# Interface edits in an antibody Fv designed against an Lrp/AsnC regulator

The target is an Lrp/AsnC family transcriptional regulator from a Candidatus Bathyarchaeota archaeon.

Target sequence: MIEAYVLLRIKPGQDRSVFRKVKKLKRVTEMDTVYGEYDLLIKVQVETMEDLDSFIFDTVRAIKGVERSTTLITIEPPVEGKGR

Starting heavy (HC) and light (LC) chains, each numbered sequentially: VH: QVQLVQSGAEVKKPGASVKVSCKASGYNIDEDYTSWVRQAPGQGIEWMGWIDPEDGDANYAQKVQGRVTMTTDRSTSTAYMDLRSLRSDDTAVYYCARDKEHFSRRSYFIEYLQVWGQGTTVTVSS VL: DVVMTQSPLSLPVTLGQPASISCRSSQSLRFNRSDTELNWFQQRPGQSPRRLIYKASDRASGVPDRFSGSGSGTDFTLKISRVEAEDVGFYYCMQTRYNPFTFGGGTKVEIK

Structure prediction before any mutation:
């Protein structure tokens, strides 16, 4: 299981439409609005790096109104050895 | 002021279809998701699915997947739920409900089932 | 599917006294730092349900302040601080964190 945080910059006037679409995405497990260069922070859970790449390119960046995305992949803690 | 008014009671035979209407007033049907739920006699409440009126995308509970279609009509401010291949265990009161979006600069959430229709009794008997 | 377990199934109450209904989910309903996807509904005899609580603790518009919700994670409580005659009926919790959305089995509140 891979966990990642994705920051989204949204075209002015399309925030509500993007929020609606992102909220219903199964792989999105958390969603918060943020201040700054970006507008939305989402947490994503997928099984493989290939799934993550496909989800970002084919689903998230395909959403009308998403101008930009930056993906931060969380590092698994080495102490427990859990896959997430 | 905000209201959902549903079509009247229906009596159907097994194998038939039913289409329940849900007319919204006091808000624009296109602004919010609409959910459908049902309650069999003397039973709890079961969620059937929702529809996003913006793109027509619908999400159905697995139990009714393949037999249900949810639609909206912007011009009449009305949502519809069409259930096909009726069985006796589809006998229930069917409700539509508003899933109100709350959007602000600092938060986004959906108040699911904020306002309910009055219910439509569907009886399936041979 | 997320299983929602309510207790008690039947709750006889005395007018003017407090009442408490428990709801437990099979999975955590936390969506983010501030939002927990747990709802409470009231169904009076012969009526359609109405919302009482959303986000586990937020009172819906027009709901009297004698109703309050609390809890987090998997354990939730609906409280009525002083029961009135109009509070008779069924109460349902509902999770909206996971598809399909699921309801508890209901708690019948009746005046003894």
């Amino acid at each position: 299981m891979i966990e990642a945080y994705v920051l989204l910059r949204i075209k002015p006037g399309q925030d509500r439409s993007v929020f609606r679409k992102v909220k219903k995405l199964k792989r999105v497990t958390e969603m918060d609005t943020v201040y700054g260069e970006y507008d939305l922070l989402i947490k994503v859970q997928v099984e493989t790096m290939e799934d993550l790449d496909s989800f970002i390119f084919d689903t998230v960046r395909a959403i009308k109104g998403v101008e930009r995305s930056t993906t931060l992949i969380t590092i698994e803690p080495p102490v427990e050895g859990k896959g997430r | 002021q905000v209201q959902l008014v549903q079509s009247g009671a229906e009596v159907k035979k097994p194998g038939a279809s039913v289409k329940v209407s849900c007319k919204a007033s006091g808000y624009n049907i296109d602004e919010d998701y609409t959910s459908w739920v049902r309650q069999a006699p003397g039973q709890g409440i079961e969620w059937m699915g929702w529809i996003d009126p913006e793109d027509g995308d619908a999400n159905y509970a697995q139990k009714v997947q393949g037999r249900v279609t949810m639609t909206t009509d912007r011009s009449t401010s009305t949502a519809y739920m069409d259930l096909r291949s009726l069985r006796s265990d589809d006998t229930a009161v069917y409700y539509c409900a508003r899933d109100k979006e709350h959007f602000s600069r600092r938060s986004y959430f959906i108040e699911y089932l904020q306002v309910w229709g009055q219910g439509t009794t569907v009886t399936v008997s041979s | 599917d997320v299983v929602m377990t309510q207790s008690p199934l039947s709750l006889p109450v005395t007018l003017g006294q407090p009442a408490s209904i428990s709801c437990r989910s099979s999975q955590s309903l936390r969506f983010n730092r501030s939002d927990t996807e747990l709802n409470w509904f009231q169904q009076r005899p012969g009526q359609s349900p109405r919302r009482l609580i959303y986000k586990a603790s937020d009172r819906a518009s027009g709901v009297p302040d004698r109703f309050s919700g609390s809890g987090s994670g998997t354990d939730f409580t609906l409280k009525i601080s002083r029961v009135e005659a109009e509070d008779v009926g069924f109460y349902y919790c509902m999770q909206t964190r996971y598809n399909p959305f699921t309801f508890g089995g209901g708690t019948k509140v009746e005046i003894k």

All structures and outcomes described here are computed predictions; no binding has been measured.

## Round 1

HC Tyr108 to Ile replaces a CDR-H3 ring that rests against target Phe19, Arg20, Lys23 and Met31. The predicted interaction loses strength against the starting design, which remains the parent sequence. The variant cannot be placed reliably on the target, perhaps because a short, branched side chain cannot span the surface that the ring covers.

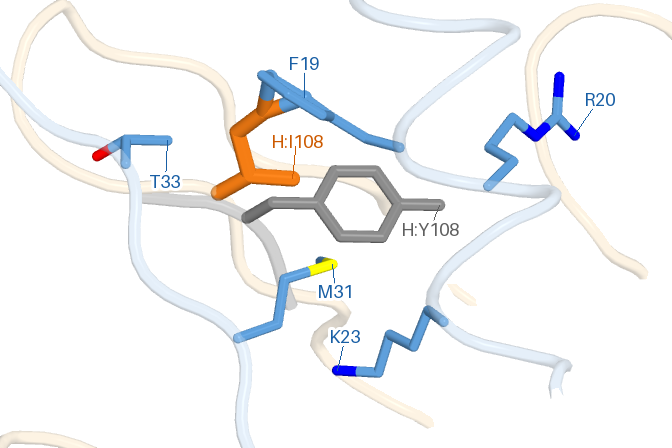
HC Tyr108 to Ile, with the old side chain gray, the new one orange, and target Phe19, Arg20, Lys23 and Met31 blue. Dashes in these pictures mark polar contacts in a single prediction; some don't hold up in repeat predictions, and the text doesn't count them.

## Round 2

HC Tyr33 to Asp (CDR-H1) accompanies HC Phe103 to Tyr (CDR-H3). The old tyrosine touches target Arg20 and Lys24, and the phenylalanine touches target Asp15, Arg16 and Phe19. In predicted binding, the pair is superior to the parent sequence and is carried forward.

HC Asp33 forms salt bridges with target Arg20 and Lys24, while HC Tyr103 retains target Arg16 and Phe19. HC Asp55 and Asp57 release target Lys24, the former bridging to Lys21 instead. An acid plausibly suits this basic helix, although neither edit can be credited alone.

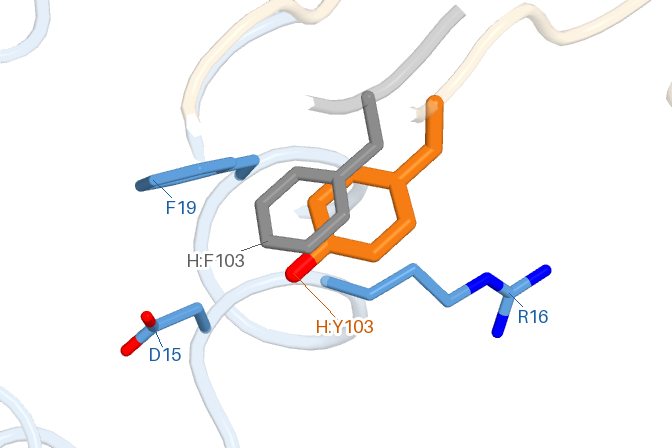
HC Phe103 to Tyr, with target Asp15, Arg16 and Phe19.

## Round 3

HC Asp52 to Glu lengthens a CDR-H2 acid paired with target Arg20 and Lys24, while HC Tyr103 to Glu removes the ring against target Arg16 and Phe19. The computed outcome for target engagement is a large loss, and both edits are dropped. No dependable binding arrangement emerges. Disturbed salt bridges or a charge beside target Phe19 could be responsible.

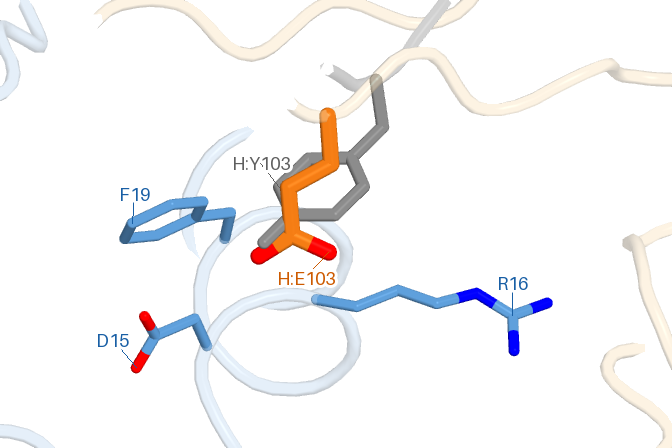
HC Tyr103 to Glu, with target Asp15, Arg16 and Phe19.

## Round 4

HC Glu101 to Trp and HC Tyr112 to Thr both alter CDR-H3. The glutamate bridges to target Arg16 and Arg20, whereas the tyrosine only grazes target Lys23. Prediction places the pair below the parent sequence, which is kept.

HC Trp101 lies against target Phe19 and Arg20, HC Thr112 makes no lasting contact, and HC Glu54 loses its bridges to both arginines. Aromatic packing seems a poor exchange for charge pairing here, though the edits are not separated.

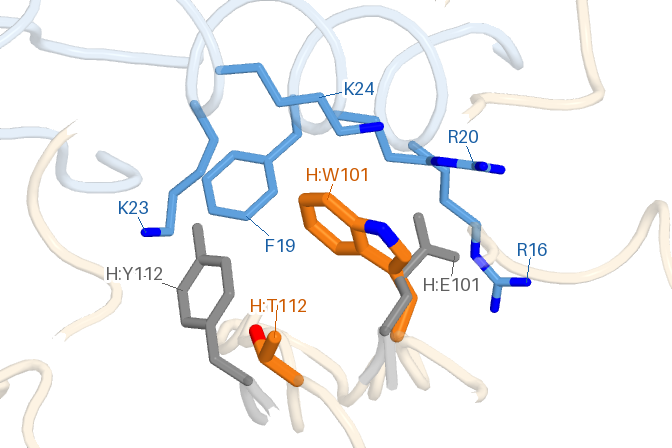
HC Glu101 to Trp and HC Tyr112 to Thr, with target Arg16, Phe19, Arg20 and Lys23.

## Round 5

HC Tyr108 to Trp enlarges the ring against target Phe19, Arg20, Lys23 and Met31. The modelled binder is about as sticky as before, so the parent sequence stands. Tryptophan covers the same residues, suggesting that a broad aromatic face supplies what isoleucine lacks.

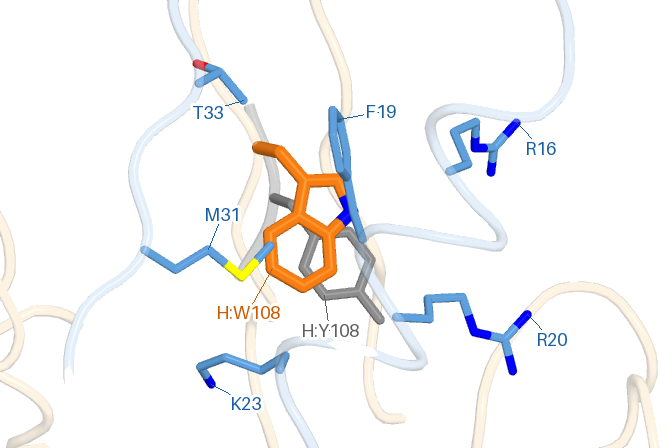
HC Tyr108 to Trp, with target Phe19, Arg20, Lys23 and Met31.

## Round 6

HC Asp33 to Glu extends the acid that bridges target Arg20 and Lys24. The computed interaction is weaker than that of the parent sequence, and aspartate stays. The glutamate pairs only with target Lys24, and HC Glu54 loses its bridge to target Arg16. Since charge is unchanged, the longer side chain probably fits this cluster less well.

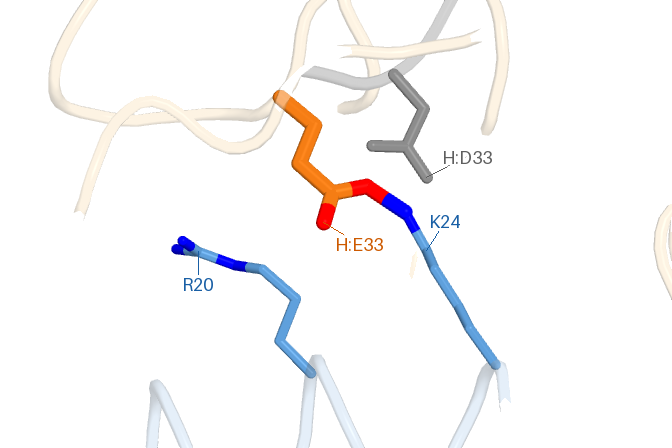
HC Asp33 to Glu, with target Arg20 and Lys24.

## Round 7

HC Tyr103 to Phe alters the ring on target Arg16 and Phe19, and HC Tyr108 to Ala removes the one on target Phe19, Arg20, Lys23 and Met31. The variant is expected to be an inferior binder and is set aside. HC Phe103 touches target Asp15 and Phe19, while HC Ala108 reaches only Phe19. The missing ring is the likelier cause, given round 1, but both edits may contribute.

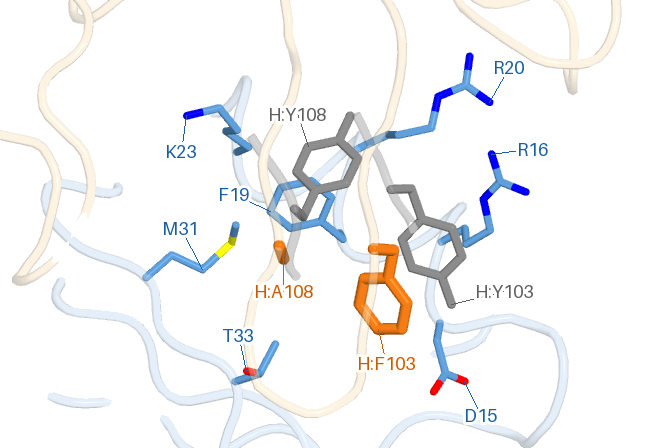
HC Tyr108 to Ala and HC Tyr103 to Phe, with target Arg16, Phe19, Arg20, Lys23 and Met31.

## Round 8

HC Arg106 to Leu changes a CDR-H3 residue whose backbone hydrogen-bonds to target Thr33. Predicted engagement is essentially unchanged, and arginine stays. Leucine preserves the bond, presumably because a main-chain contact asks little of the side chain.

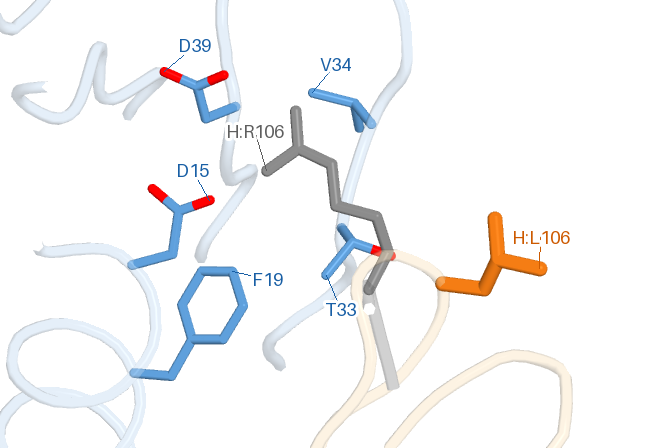
HC Arg106 to Leu, with target Asp15, Thr33 and Asp39.

## Round 9

LC Arg97 to Gly removes a CDR-L3 side chain that leans on target Thr29 and hydrogen-bonds to its backbone. Prediction places the variant above the parent sequence, which it replaces.

Glycine has no persistent target contact. However, LC Arg30 gains a salt bridge with target Glu30, LC Phe31 a backbone-to-backbone hydrogen bond with target Met31, and HC Arg106 a hydrogen bond to the backbone of target Asp39. Removing bulk may let the neighbouring loops settle against the target's strands.

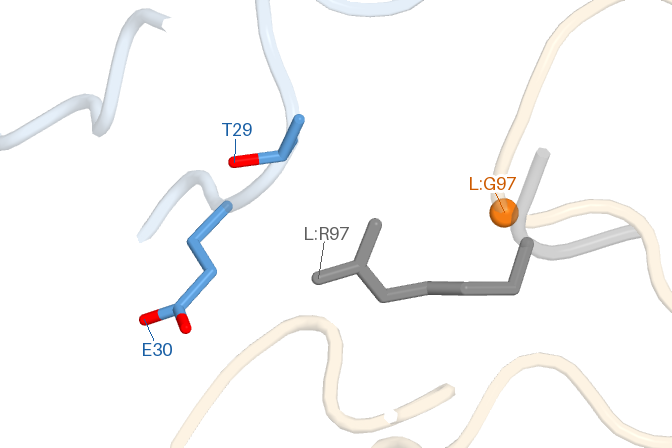
LC Arg97 to Gly, with target Thr29 and Glu30.

## Round 10

HC Arg106 to Lys replaces a residue that now bridges to target Asp15 and Asp39 and also contacts Phe19, Thr33 and Val34. The edit leaves the modelled binder roughly as sticky and is not adopted. Lysine keeps the target Asp39 bridge and the backbone bond and packing with Thr33, so the other contacts appear dispensable.

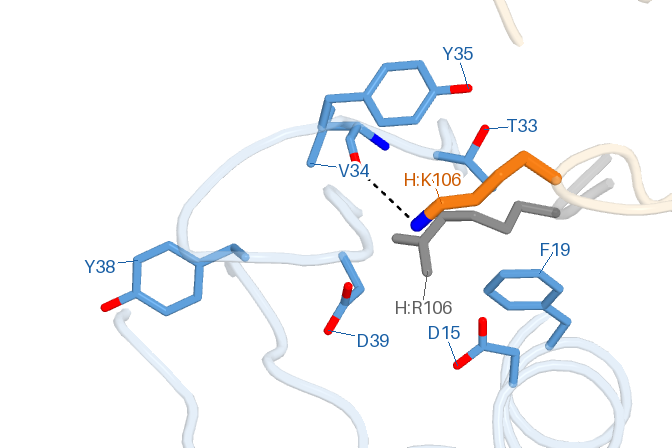
HC Arg106 to Lys, with target Asp15, Phe19, Thr33 and Asp39.

## Round 11

HC Arg106 to Phe removes the charge facing target Asp15 and Asp39. The predicted interaction keeps about the strength of the parent sequence, which stands. Phenylalanine rests on target Tyr35 and retains the backbone bond to Thr33. Every residue tried here shares that bond, which probably matters more than the salt bridges.

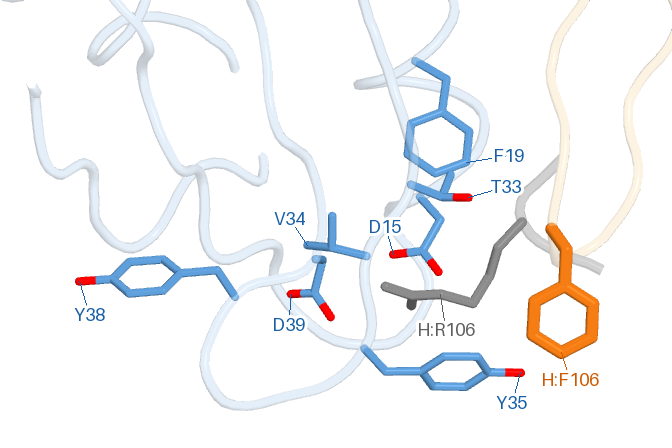
HC Arg106 to Phe, with target Thr33, Tyr35 and Asp39.

## Round 12

LC Phe101 to Tyr adds a hydroxyl to a CDR-L3 residue without stable target contact. Expected binding is on par with the parent sequence, which is retained. Tyrosine also finds no partner, which likely explains the result.

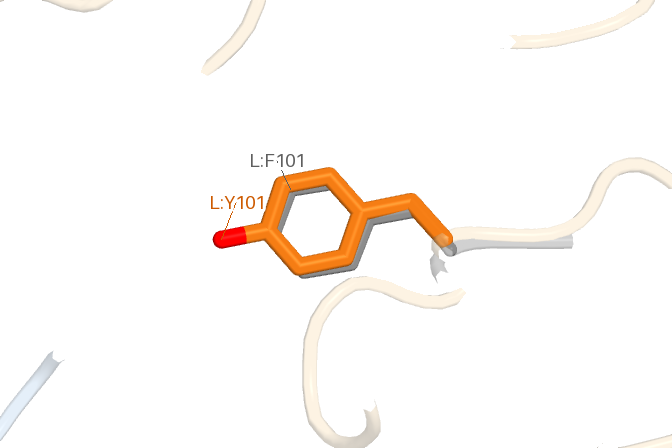
LC Phe101 to Tyr, with no target residue near enough to draw.

## Round 13

LC Asp58 to Glu lengthens a CDR-L2 acid lying away from the target. Computed engagement shows no appreciable change, and aspartate stays. The glutamate apparently remains out of reach as well.

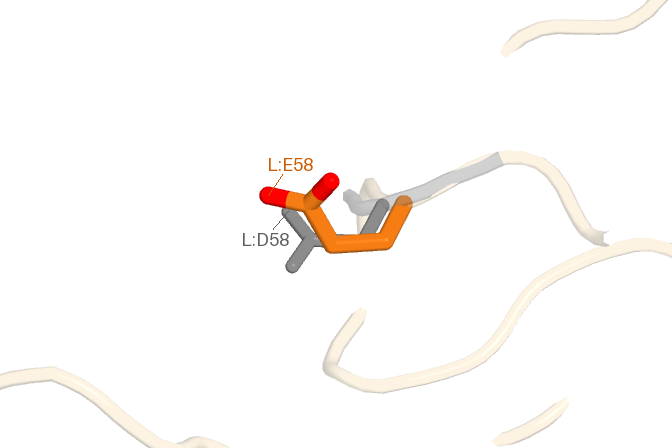
LC Asp58 to Glu, with no target residue close enough to show.

## Round 14

HC Asp33 to Glu lengthens the partner of target Arg20 and Lys24, while HC Tyr108 to Phe takes the hydroxyl from the ring on target Phe19, Arg20, Lys23 and Met31. Prediction places the pair far below the parent sequence, and neither edit is kept.

HC Glu33 holds both salt bridges this time, but HC Phe108 loses target Lys23, and HC Glu54 again loses target Arg16. Round 6 implicates the glutamate, and the missing hydroxyl may add to the cost. The contacts do not fully explain so large a loss.

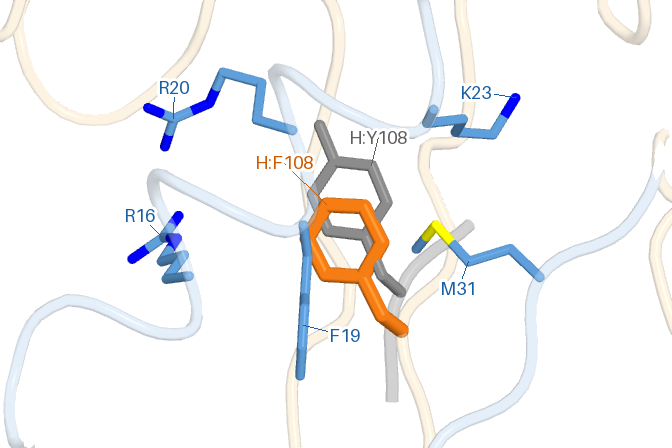
HC Tyr108 to Phe, with target Phe19, Arg20, Lys23 and Met31.

## Round 15

LC Phe31 to Leu shrinks a CDR-L1 residue that touches target Lys23, Thr29, Glu30 and Met31. The edit renders the modelled binder stickier and enters the parent sequence. Leucine lies against target Lys23 and Glu30 and preserves the backbone pairing with Met31, while LC Arg30 adds packing on target Glu30. A smaller hydrophobic group may seat the loop better along the strand.

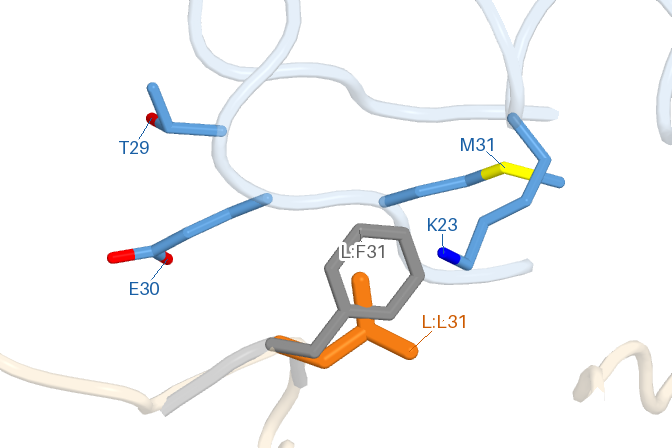
LC Phe31 to Leu, with target Lys23, Thr29, Glu30 and Met31.

## Round 16

HC Glu31 to Gly removes a CDR-H1 side chain with no consistent contact, and LC Tyr98 to His alters a CDR-L3 ring on target Thr29. The predicted interaction gains strength over the parent sequence, and both edits are kept.

The HC Gly31 backbone hydrogen-bonds to target Arg20, which loses its bridge with HC Glu54, and LC His98 still touches target Thr29. Glycine's flexibility may favor the new bond, but either edit could account for the gain.

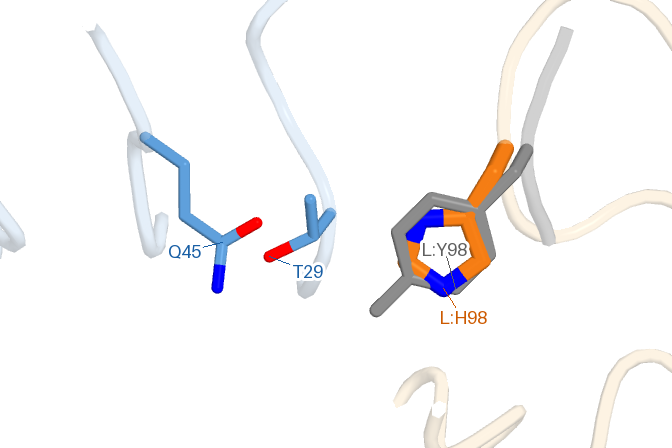
LC Tyr98 to His, with target Thr29 and Gln45.

## The final design

The best design comes from round 16 and is predicted to bind far better than the start. It carries HC Glu31 to Gly, Tyr33 to Asp and Phe103 to Tyr, together with LC Phe31 to Leu, Arg97 to Gly and Tyr98 to His.

Final sequence: VH: QVQLVQSGAEVKKPGASVKVSCKASGYNIDGDDTSWVRQAPGQGIEWMGWIDPEDGDANYAQKVQGRVTMTTDRSTSTAYMDLRSLRSDDTAVYYCARDKEHYSRRSYFIEYLQVWGQGTTVTVSS VL: DVVMTQSPLSLPVTLGQPASISCRSSQSLRLNRSDTELNWFQQRPGQSPRRLIYKASDRASGVPDRFSGSGSGTDFTLKISRVEAEDVGFYYCMQTGHNPFTFGGGTKVEIK

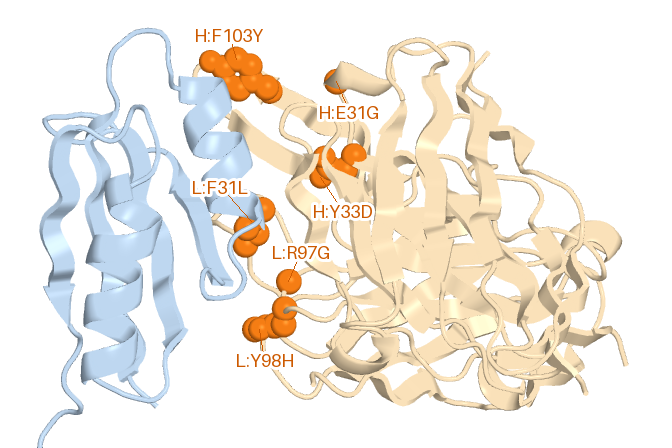
The final complex, with the target pale blue, the binder pale orange, and side chains that differ from the start as orange spheres.

## What the predictions favor

Against the target helix bearing Arg16, Arg20 and Lys24, the predictions favor acids at HC positions 33, 52, 54 and 101, with aspartate preferred at 33. They also favor aromatic rings over target Phe19: tyrosine or tryptophan at HC 108 and, less certainly, a ring at HC 103.

Along the target strand from Thr29 to Thr33, backbone hydrogen bonds and modest bulk appear to matter most. Leucine at LC 31 and glycine at LC 97 are preferred to their larger predecessors, with LC Arg30 pairing to target Glu30. HC 106 bonds through its backbone and accepts basic or hydrophobic side chains.

The predictions argue against glutamate at HC 33 and smaller aliphatic residues at HC 108. On the evidence of paired edits only, they also discourage lengthening HC Asp52, replacing HC Glu101 with tryptophan, or placing an acid at HC 103.